The surface that this antibody Fv covered on its target, a DUF448 domain-containing protein from Dietzia, was mostly helical. It ran along a helix bearing polar and charged side chains and extended onto nearby loops, a little of a strand and the C-terminal end of the chain.

Target sequence: MRVRHDQQQSAAEVRGPVRTCVGCRRRDSDSRLLRIVLDPRAAALSPDPGRRAVGRGAWVHRDQRCITTALDRKAFTRSLRITGNVSHDAISEVLETLSS

Starting design: VH: QVQLVESGGGVVRPGRSLRLSCAASGFTLSDYYMNWVRQAPGKGLEWVAYISRSHIVKYYRDSVKGRFTISRDDSKNTLYLQMNSLRTEDTAVYYCARQPNPFDPDPNPQDGMDVWGLGTTVTVSS VL: DIVMTQSPLSLSVTPGEPASISCRSSQSVLMDSGDNILDWYLQKPGHSPQLLIYLASNRASGVPDRFSGSGSGTEYTLKISRVEAEDVGVYYCMQSNIFPYTFGQGTKLEIK

This is the structural model for those sequences.
Amino acid sequence: MRVRHDQQQSAAEVRGPVRTCVGCRRRDSDSRLLRIVLDPRAAALSPDPGRRAVGRGAWVHRDQRCITTALDRKAFTRSLRITGNVSHDAISEVLETLSS
Amino acid sequence: QVQLVESGGGVVRPGRSLRLSCAASGFTLSDYYMNWVRQAPGKGLEWVAYISRSHIVKYYRDSVKGRFTISRDDSKNTLYLQMNSLRTEDTAVYYCARQPNPFDPDPNPQDGMDVWGLGTTVTVSS
Amino acid sequence: DIVMTQSPLSLSVTPGEPASISCRSSQSVLMDSGDNILDWYLQKPGHSPQLLIYLASNRASGVPDRFSGSGSGTEYTLKISRVEAEDVGVYYCMQSNIFPYTFGQGTKLEIK
């Protein structure tokens, strides 16, 4: 029986694009991931929760381990193909919002 | 042969400072997230502070924010805890503990605080 | 802060019998990525803590298979299938999903 109430078991089939989290390297629906972009005016990494920023995005779960791993591996800058120095302050602020 | 050894504990009066060191041997400290955990006499374990491998992420329990500073010197394979404005409530055995990340590319991924130091005692009393 | 509540706080067990320790979190410690970020530690008398279980159910290196962890979300259990004399000490659960990291109160296991 393929009715709407059971189709959530195959999340990739129903939720549009699938992306790889740059922290844990697992694939997930982009609805479960936070998009990170370069803000070139500020030379900074910036969360894009509205998904309206143009250009290349990097995707990460909103999890302390995923975000910290991505920062430690320079995975945001590598995935966004950034060669210069950029600020991580806005990403550190995301981590603080996860704290209780 | 993997080992963490804390030092720098002692008996001090309230309001004074101490600096704890945690020397790592048998492994490269820069590969690990690091934590300080304390245990007051006769009490349970209490997490104190965390520092990421890149030093970008540092976190402290609320009761020590503004007074304690975690740092690491990876060239010396050593973790530090600077403890200022010490209070009697800070009296405890202080452990350092390493923390791998299971998301690192490793054929045997691990998590948790898998190696702990021997502990160093801090006593704050008048 | 996530409060971790262990039960029982003390446990006296006949050697060879099973033991079970529960840990409840005030909030889920399940990551959006799907892992349950819950550890179990044993502190033997006079020793530093040692890791038993990570990610709710994985045994750390060198931990005997009589130890097992289970659970998800807010409810977690450590089981010892056959308690031995060397298992004496205080058991702690800990979450490291959300800062600050928080431990349970500890469960003291003794041999009858």

All structures and binding outcomes here came from computation, not experiment. Numbering is sequential along each chain rather than by an antibody scheme, and residues without a heavy-chain or light-chain label belong to the target. Each variant was made from, and compared with, the best design up to that point, called the parent.

Changing light-chain methionine 31 to glycine weakened the modelled interaction. The methionine, in CDR-L1, had rested against Asp63 and Arg65. The variant could not be placed reliably on the target, so the loss of that packing was only a likely explanation.

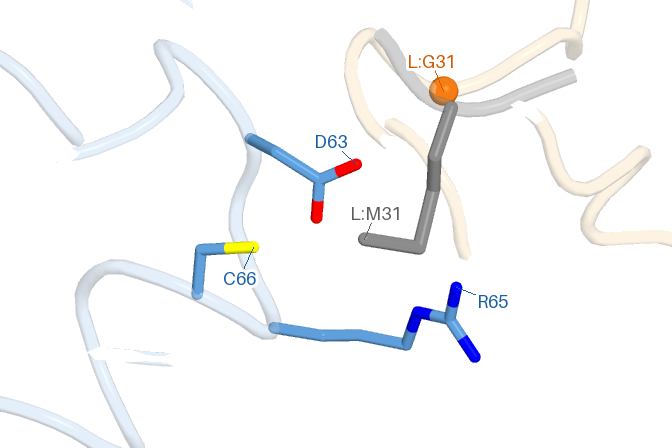
Light-chain methionine 31 to glycine, with the old side chain in gray, the new residue in orange and target Asp63, Arg65 and Cys66 in blue. In every panel, a dashed line is a polar contact in that particular model; only those that persist from model to model count as bonds in the text.

With light-chain serine 33 to glutamine, predicted affinity decreased. The serine had lain against His61 and made backbone hydrogen bonds to Arg26 and Asp63. A longer side chain may have fitted poorly, but no dependable binding geometry emerged to confirm this.

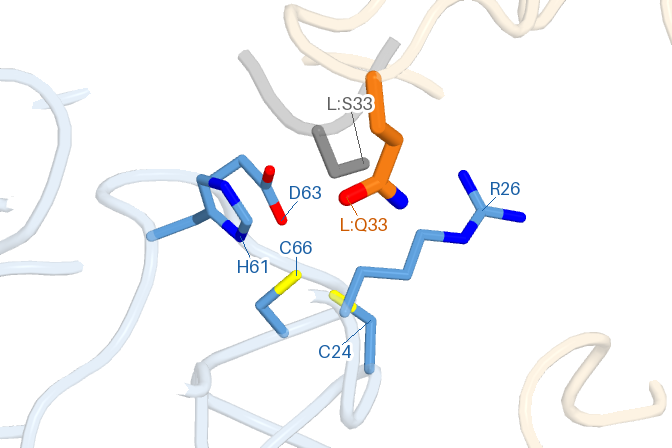
Light-chain serine 33 to glutamine, near target Arg26, His61 and Asp63.

Light-chain phenylalanine 99 to proline had a negative predicted effect. In CDR-L3, the phenylalanine had touched Gln64 and shared a main-chain hydrogen bond with Ser100. Proline lacks both an aromatic ring and a backbone NH, either of which could have mattered, although the variant's placement was uncertain.

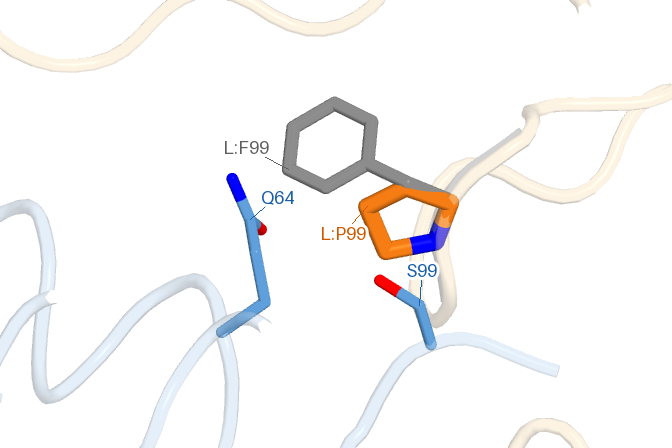
Light-chain phenylalanine 99 to proline, overlaid on the parent's pose beside target Gln64 and Ser99.

Light-chain aspartate 32 to serine made the modelled interaction much stronger. The aspartate had held its negative charge close to that of Asp63. Serine kept the backbone hydrogen bonds to Arg32 and Asp63 and added a side-chain bond to Asp63, probably turning a repulsion into an attraction. Elsewhere, heavy-chain Ser52 and heavy-chain Arg53 gained hydrogen bonds to Asp72, while heavy-chain Tyr59 lost contact with Glu96. This variant became the parent.

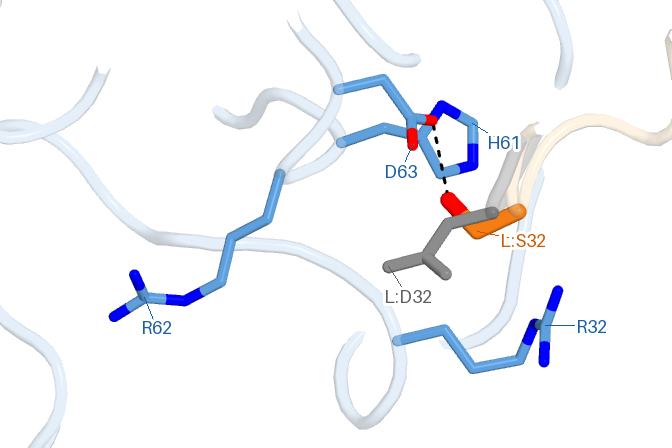
Light-chain aspartate 32 to serine, with target Arg32, His61 and Asp63.

Predicted affinity decreased sharply with heavy-chain serine 52 to histidine. The small CDR-H2 serine had hydrogen-bonded to Asp72. Histidine pressed against Thr68, Leu71 and Asp72 and bonded to the Thr68 backbone, but heavy-chain residues 52 to 54 lost their hydrogen bonds to Asp72. The added packing apparently could not make up for disturbing that network.

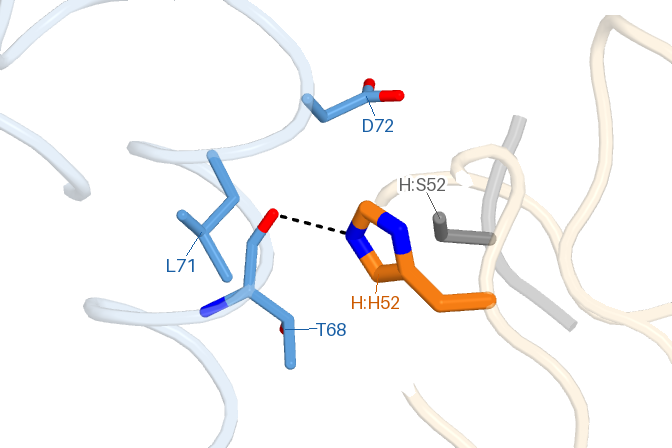
Heavy-chain serine 52 to histidine, beside target Thr68, Leu71 and Asp72.

For heavy-chain arginine 53 to tyrosine, the predicted effect was negative. A salt bridge and a backbone hydrogen bond to Asp72 gave way to simple packing. A neutral ring was presumably a poorer partner for the carboxylate, despite some new contacts near the target's C-terminus.

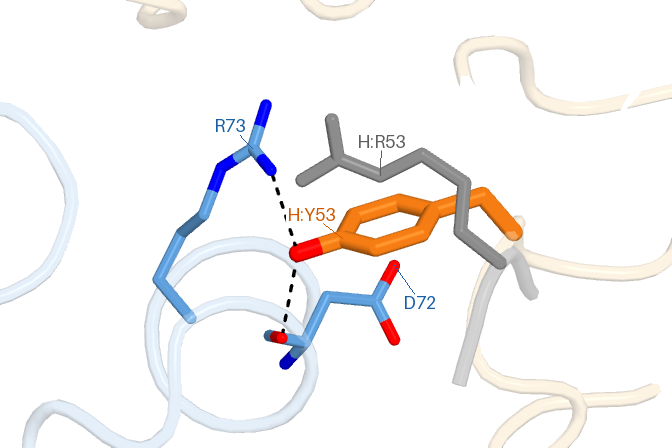
Heavy-chain arginine 53 to tyrosine, with target Asp72 and Arg73.

Heavy-chain phenylalanine 103 to serine gave a weaker modelled interaction. The CDR-H3 ring had covered Cys24, Arg65 and Cys66, whereas serine lay against only Arg73. It was probably too small to fill the same space. Nearby, heavy-chain Asn101 lost its hydrogen bond to Thr69.

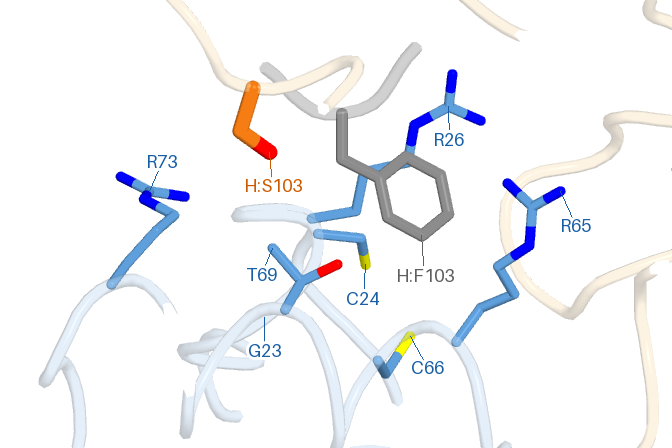
Heavy-chain phenylalanine 103 to serine, among target Cys24, Arg65, Cys66 and Arg73.

Changing heavy-chain histidine 55 to aspartate decreased predicted affinity. The histidine, in CDR-H2, had only grazed Asp72, and the aspartate made no lasting contact with the target. Direct contacts therefore explained little, though extra negative charge in the loop facing Asp72 may have been unfavorable.

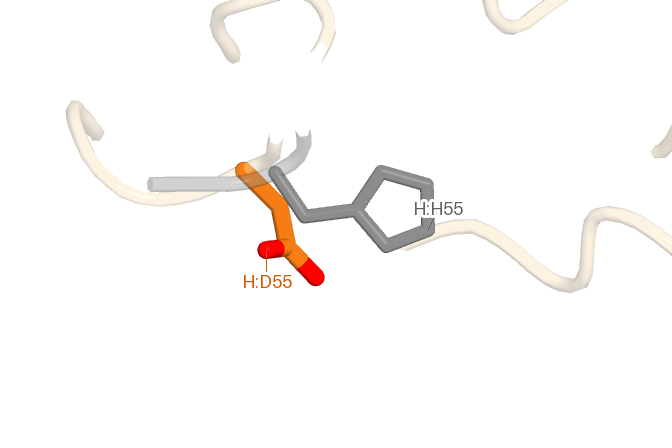
Heavy-chain histidine 55 to aspartate, with no target residue near enough to draw.

One variant combined heavy-chain histidine 55 to glycine, light-chain aspartate 35 to lysine and light-chain phenylalanine 99 to histidine, and its predicted effect was positive. The glycine remained marginal to Asp72, and the lysine gave up the aspartate's salt bridge with Arg26 without finding a steady partner. Light-chain His99 replaced packing against Gln64 with side-chain and backbone hydrogen bonds, and it made a main-chain bond with Ser100. Those bonds may have helped, but no substitution could be credited alone. All three were carried forward in the new parent.

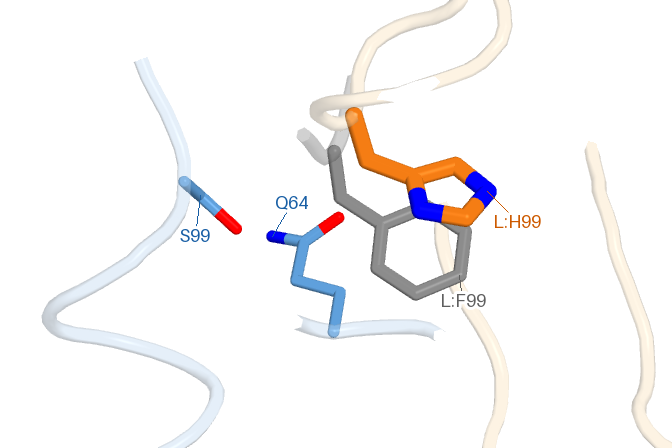
Light-chain phenylalanine 99 to histidine, next to target Gln64 and Ser99.

Heavy-chain tyrosine 59 to phenylalanine left predicted affinity essentially unchanged. The CDR-H2 tyrosine had brushed Gln64, Leu95 and Ser99, and phenylalanine settled against Leu95. The hydroxyl seemed dispensable in this setting, and the parent was retained.

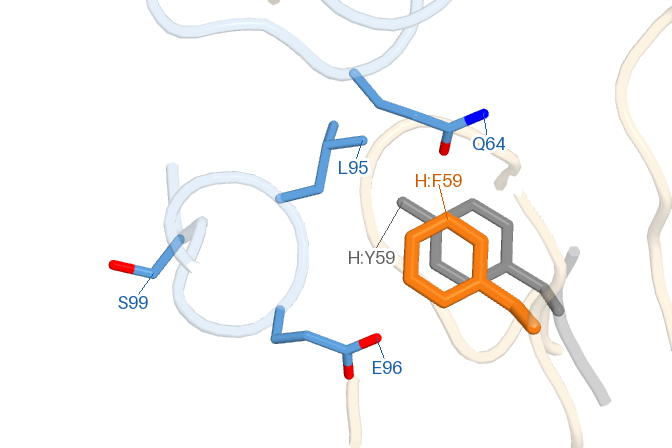
Heavy-chain tyrosine 59 to phenylalanine, near target Gln64, Leu95, Glu96 and Ser99.

The modelled interaction became much weaker with heavy-chain serine 52 to aspartate. A hydrogen-bond donor to Asp72 was replaced by a like charge, which probably repelled it. Heavy-chain Arg53 traded its backbone bond to Asp72 for a salt bridge, but heavy-chain Ser54 lost a hydrogen bond to that residue and heavy-chain Ile56 came away from Leu71.

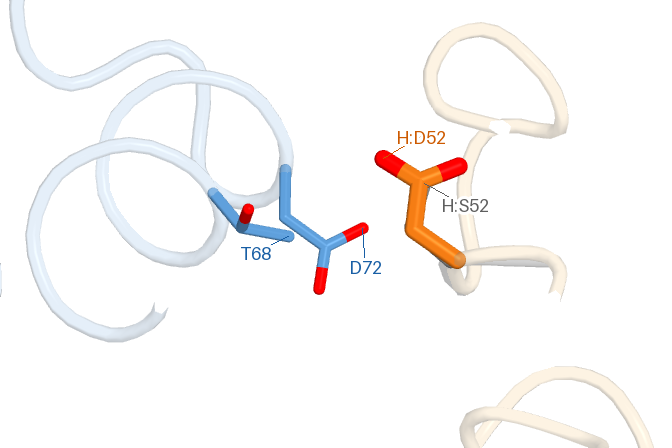
Heavy-chain serine 52 to aspartate, with target Thr68 and Asp72.

With light-chain serine 32 to histidine, predicted affinity increased. Where serine had hydrogen-bonded to Asp63, histidine bonded to His61 and nestled against His61, Asp63 and Cys66. The polar ring likely filled this site more completely without restoring the original negative charge. This variant took over as the parent.

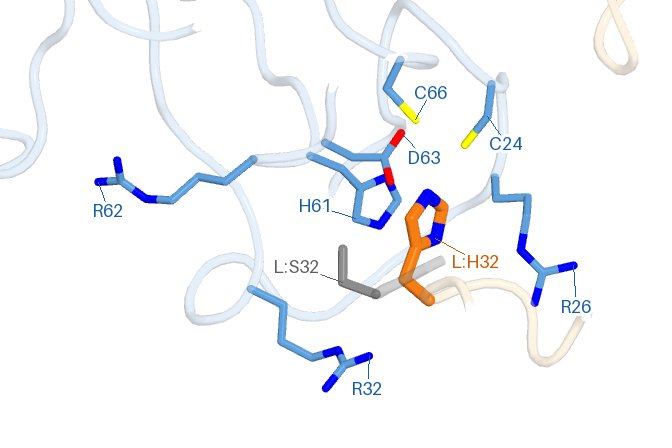
Light-chain serine 32 to histidine, among target His61, Asp63 and Cys66.

Light-chain histidine 99 to tyrosine had a strongly negative predicted effect. The backbone hydrogen bonds to Gln64 and Ser100 disappeared, leaving tyrosine against Ser99, and light-chain His32 lost its bond to His61. The larger ring may have shifted the light chain out of position.

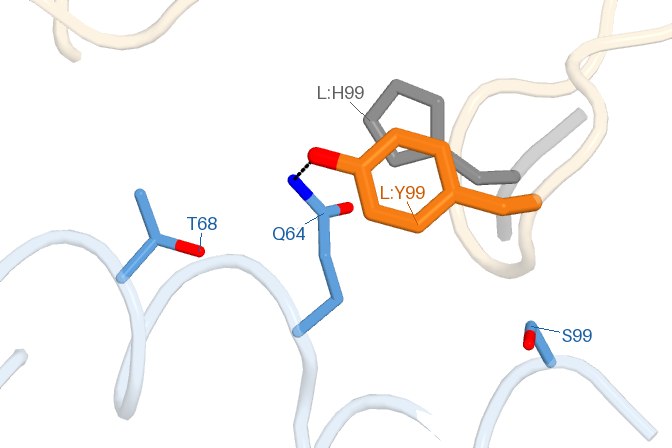
Light-chain histidine 99 to tyrosine, near target Gln64, Thr68 and Ser99.

Together, heavy-chain tyrosine 33 to phenylalanine, heavy-chain serine 52 to tyrosine and light-chain proline 100 to arginine greatly weakened the modelled interaction. In the parent, heavy-chain Tyr33 of CDR-H1 had touched Thr68 and hydrogen-bonded to Thr69, the serine had bonded to Asp72, and the proline had skimmed Ser100. The variant yielded no trustworthy complex. Crowding near Asp72 was plausible, but the three effects could not be separated.

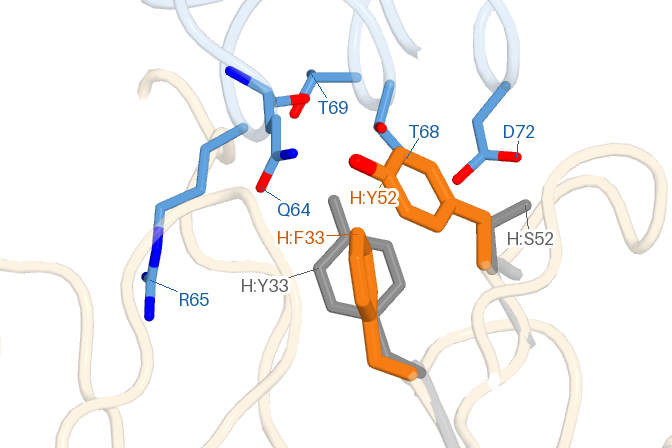
Heavy-chain serine 52 to tyrosine and heavy-chain tyrosine 33 to phenylalanine, superimposed on the parent's pose by target Thr68, Thr69 and Asp72.

Combining heavy-chain serine 52 to lysine, heavy-chain valine 57 to tyrosine and light-chain histidine 99 to glutamine brought a large decrease in predicted affinity. The substitutions put at risk, respectively, the bond to Asp72, compact packing against Thr68 and Leu95, and the backbone bonds to Gln64 and Ser100. The modelled arrangement was too uncertain to show which were lost.

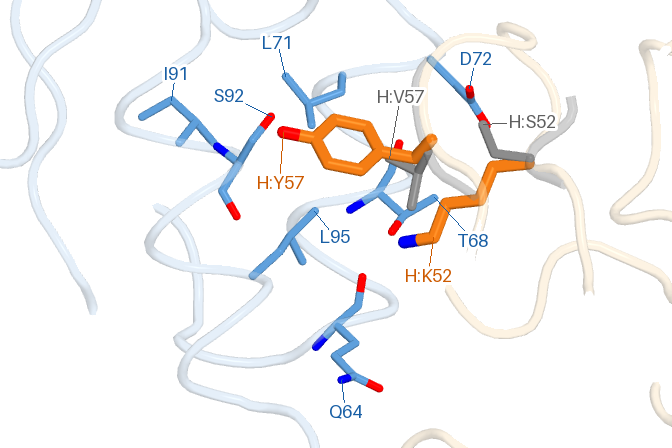
Heavy-chain valine 57 to tyrosine and heavy-chain serine 52 to lysine, overlaid on the parent's pose with target Thr68, Asp72 and Leu95.

For heavy-chain arginine 53 to tyrosine, heavy-chain isoleucine 56 to proline and heavy-chain phenylalanine 103 to tyrosine, the joint predicted effect was strongly negative. Heavy-chain Tyr53 touched Asp72 without the arginine's backbone bond, the proline met Asp72 as well as Leu71, and heavy-chain Tyr103 preserved the phenylalanine's contacts. Heavy-chain Asp104 lost its salt bridge with Arg73. The first substitution had been unfavorable alone and proline may have strained CDR-H2, but their shares remained unknown.

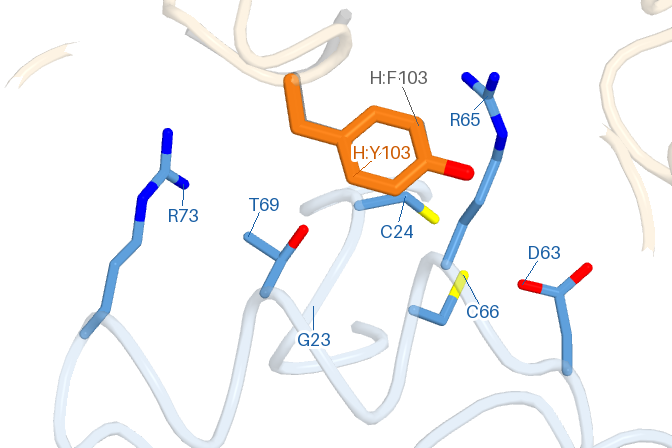
Heavy-chain phenylalanine 103 to tyrosine, among target Cys24, Arg65, Cys66, Thr69 and Arg73.

The best design overall carried heavy-chain histidine 55 to glycine and three light-chain substitutions: aspartate 32 to histidine, aspartate 35 to lysine and phenylalanine 99 to histidine. Its interface was predicted with confidence, and its modelled interaction was much stronger than that of the starting design.

Final design: VH: QVQLVESGGGVVRPGRSLRLSCAASGFTLSDYYMNWVRQAPGKGLEWVAYISRSGIVKYYRDSVKGRFTISRDDSKNTLYLQMNSLRTEDTAVYYCARQPNPFDPDPNPQDGMDVWGLGTTVTVSS VL: DIVMTQSPLSLSVTPGEPASISCRSSQSVLMHSGKNILDWYLQKPGHSPQLLIYLASNRASGVPDRFSGSGSGTEYTLKISRVEAEDVGVYYCMQSNIHPYTFGQGTKLEIK

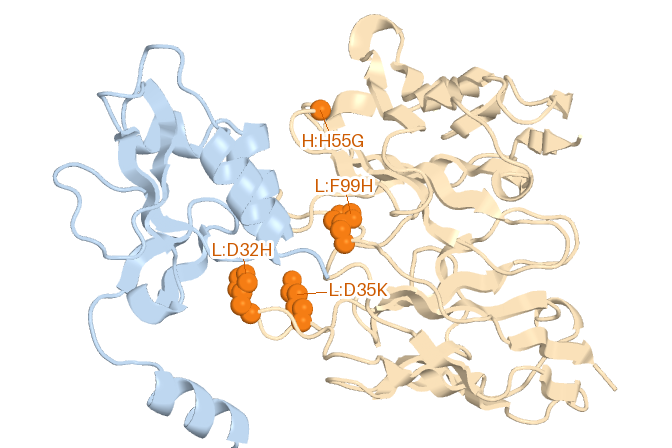
The whole final complex, with the target in pale blue, the binder in pale orange and side chains that differ from the start as orange spheres.

In the heavy chain, the predictions favored small hydroxyl side chains around Asp72, supplied by heavy-chain Ser52 and heavy-chain Ser54, with arginine rather than tyrosine between them. They also favored an aromatic ring at heavy-chain position 103, over Cys24, Arg65 and Cys66. The best model further used aliphatic side chains at heavy-chain positions 56 and 57 against Leu71, Thr68 and Leu95, and aspartates at heavy-chain positions 104 and 111 opposite Arg73 and Arg65, although none of these was varied alone.

In the light chain, the predictions favored a polar, non-acidic residue facing Asp63, best of all light-chain His32, flanked by methionine and serine. Histidine at light-chain position 99, with backbone bonds to Gln64 and Ser100, was preferred to tyrosine, while proline fared worse there than phenylalanine. The main things to avoid, as modelled, were negative charge near Asp63 or Asp72, bulk at heavy-chain position 52, and packing gained at the expense of the hydrogen bonds to Asp72.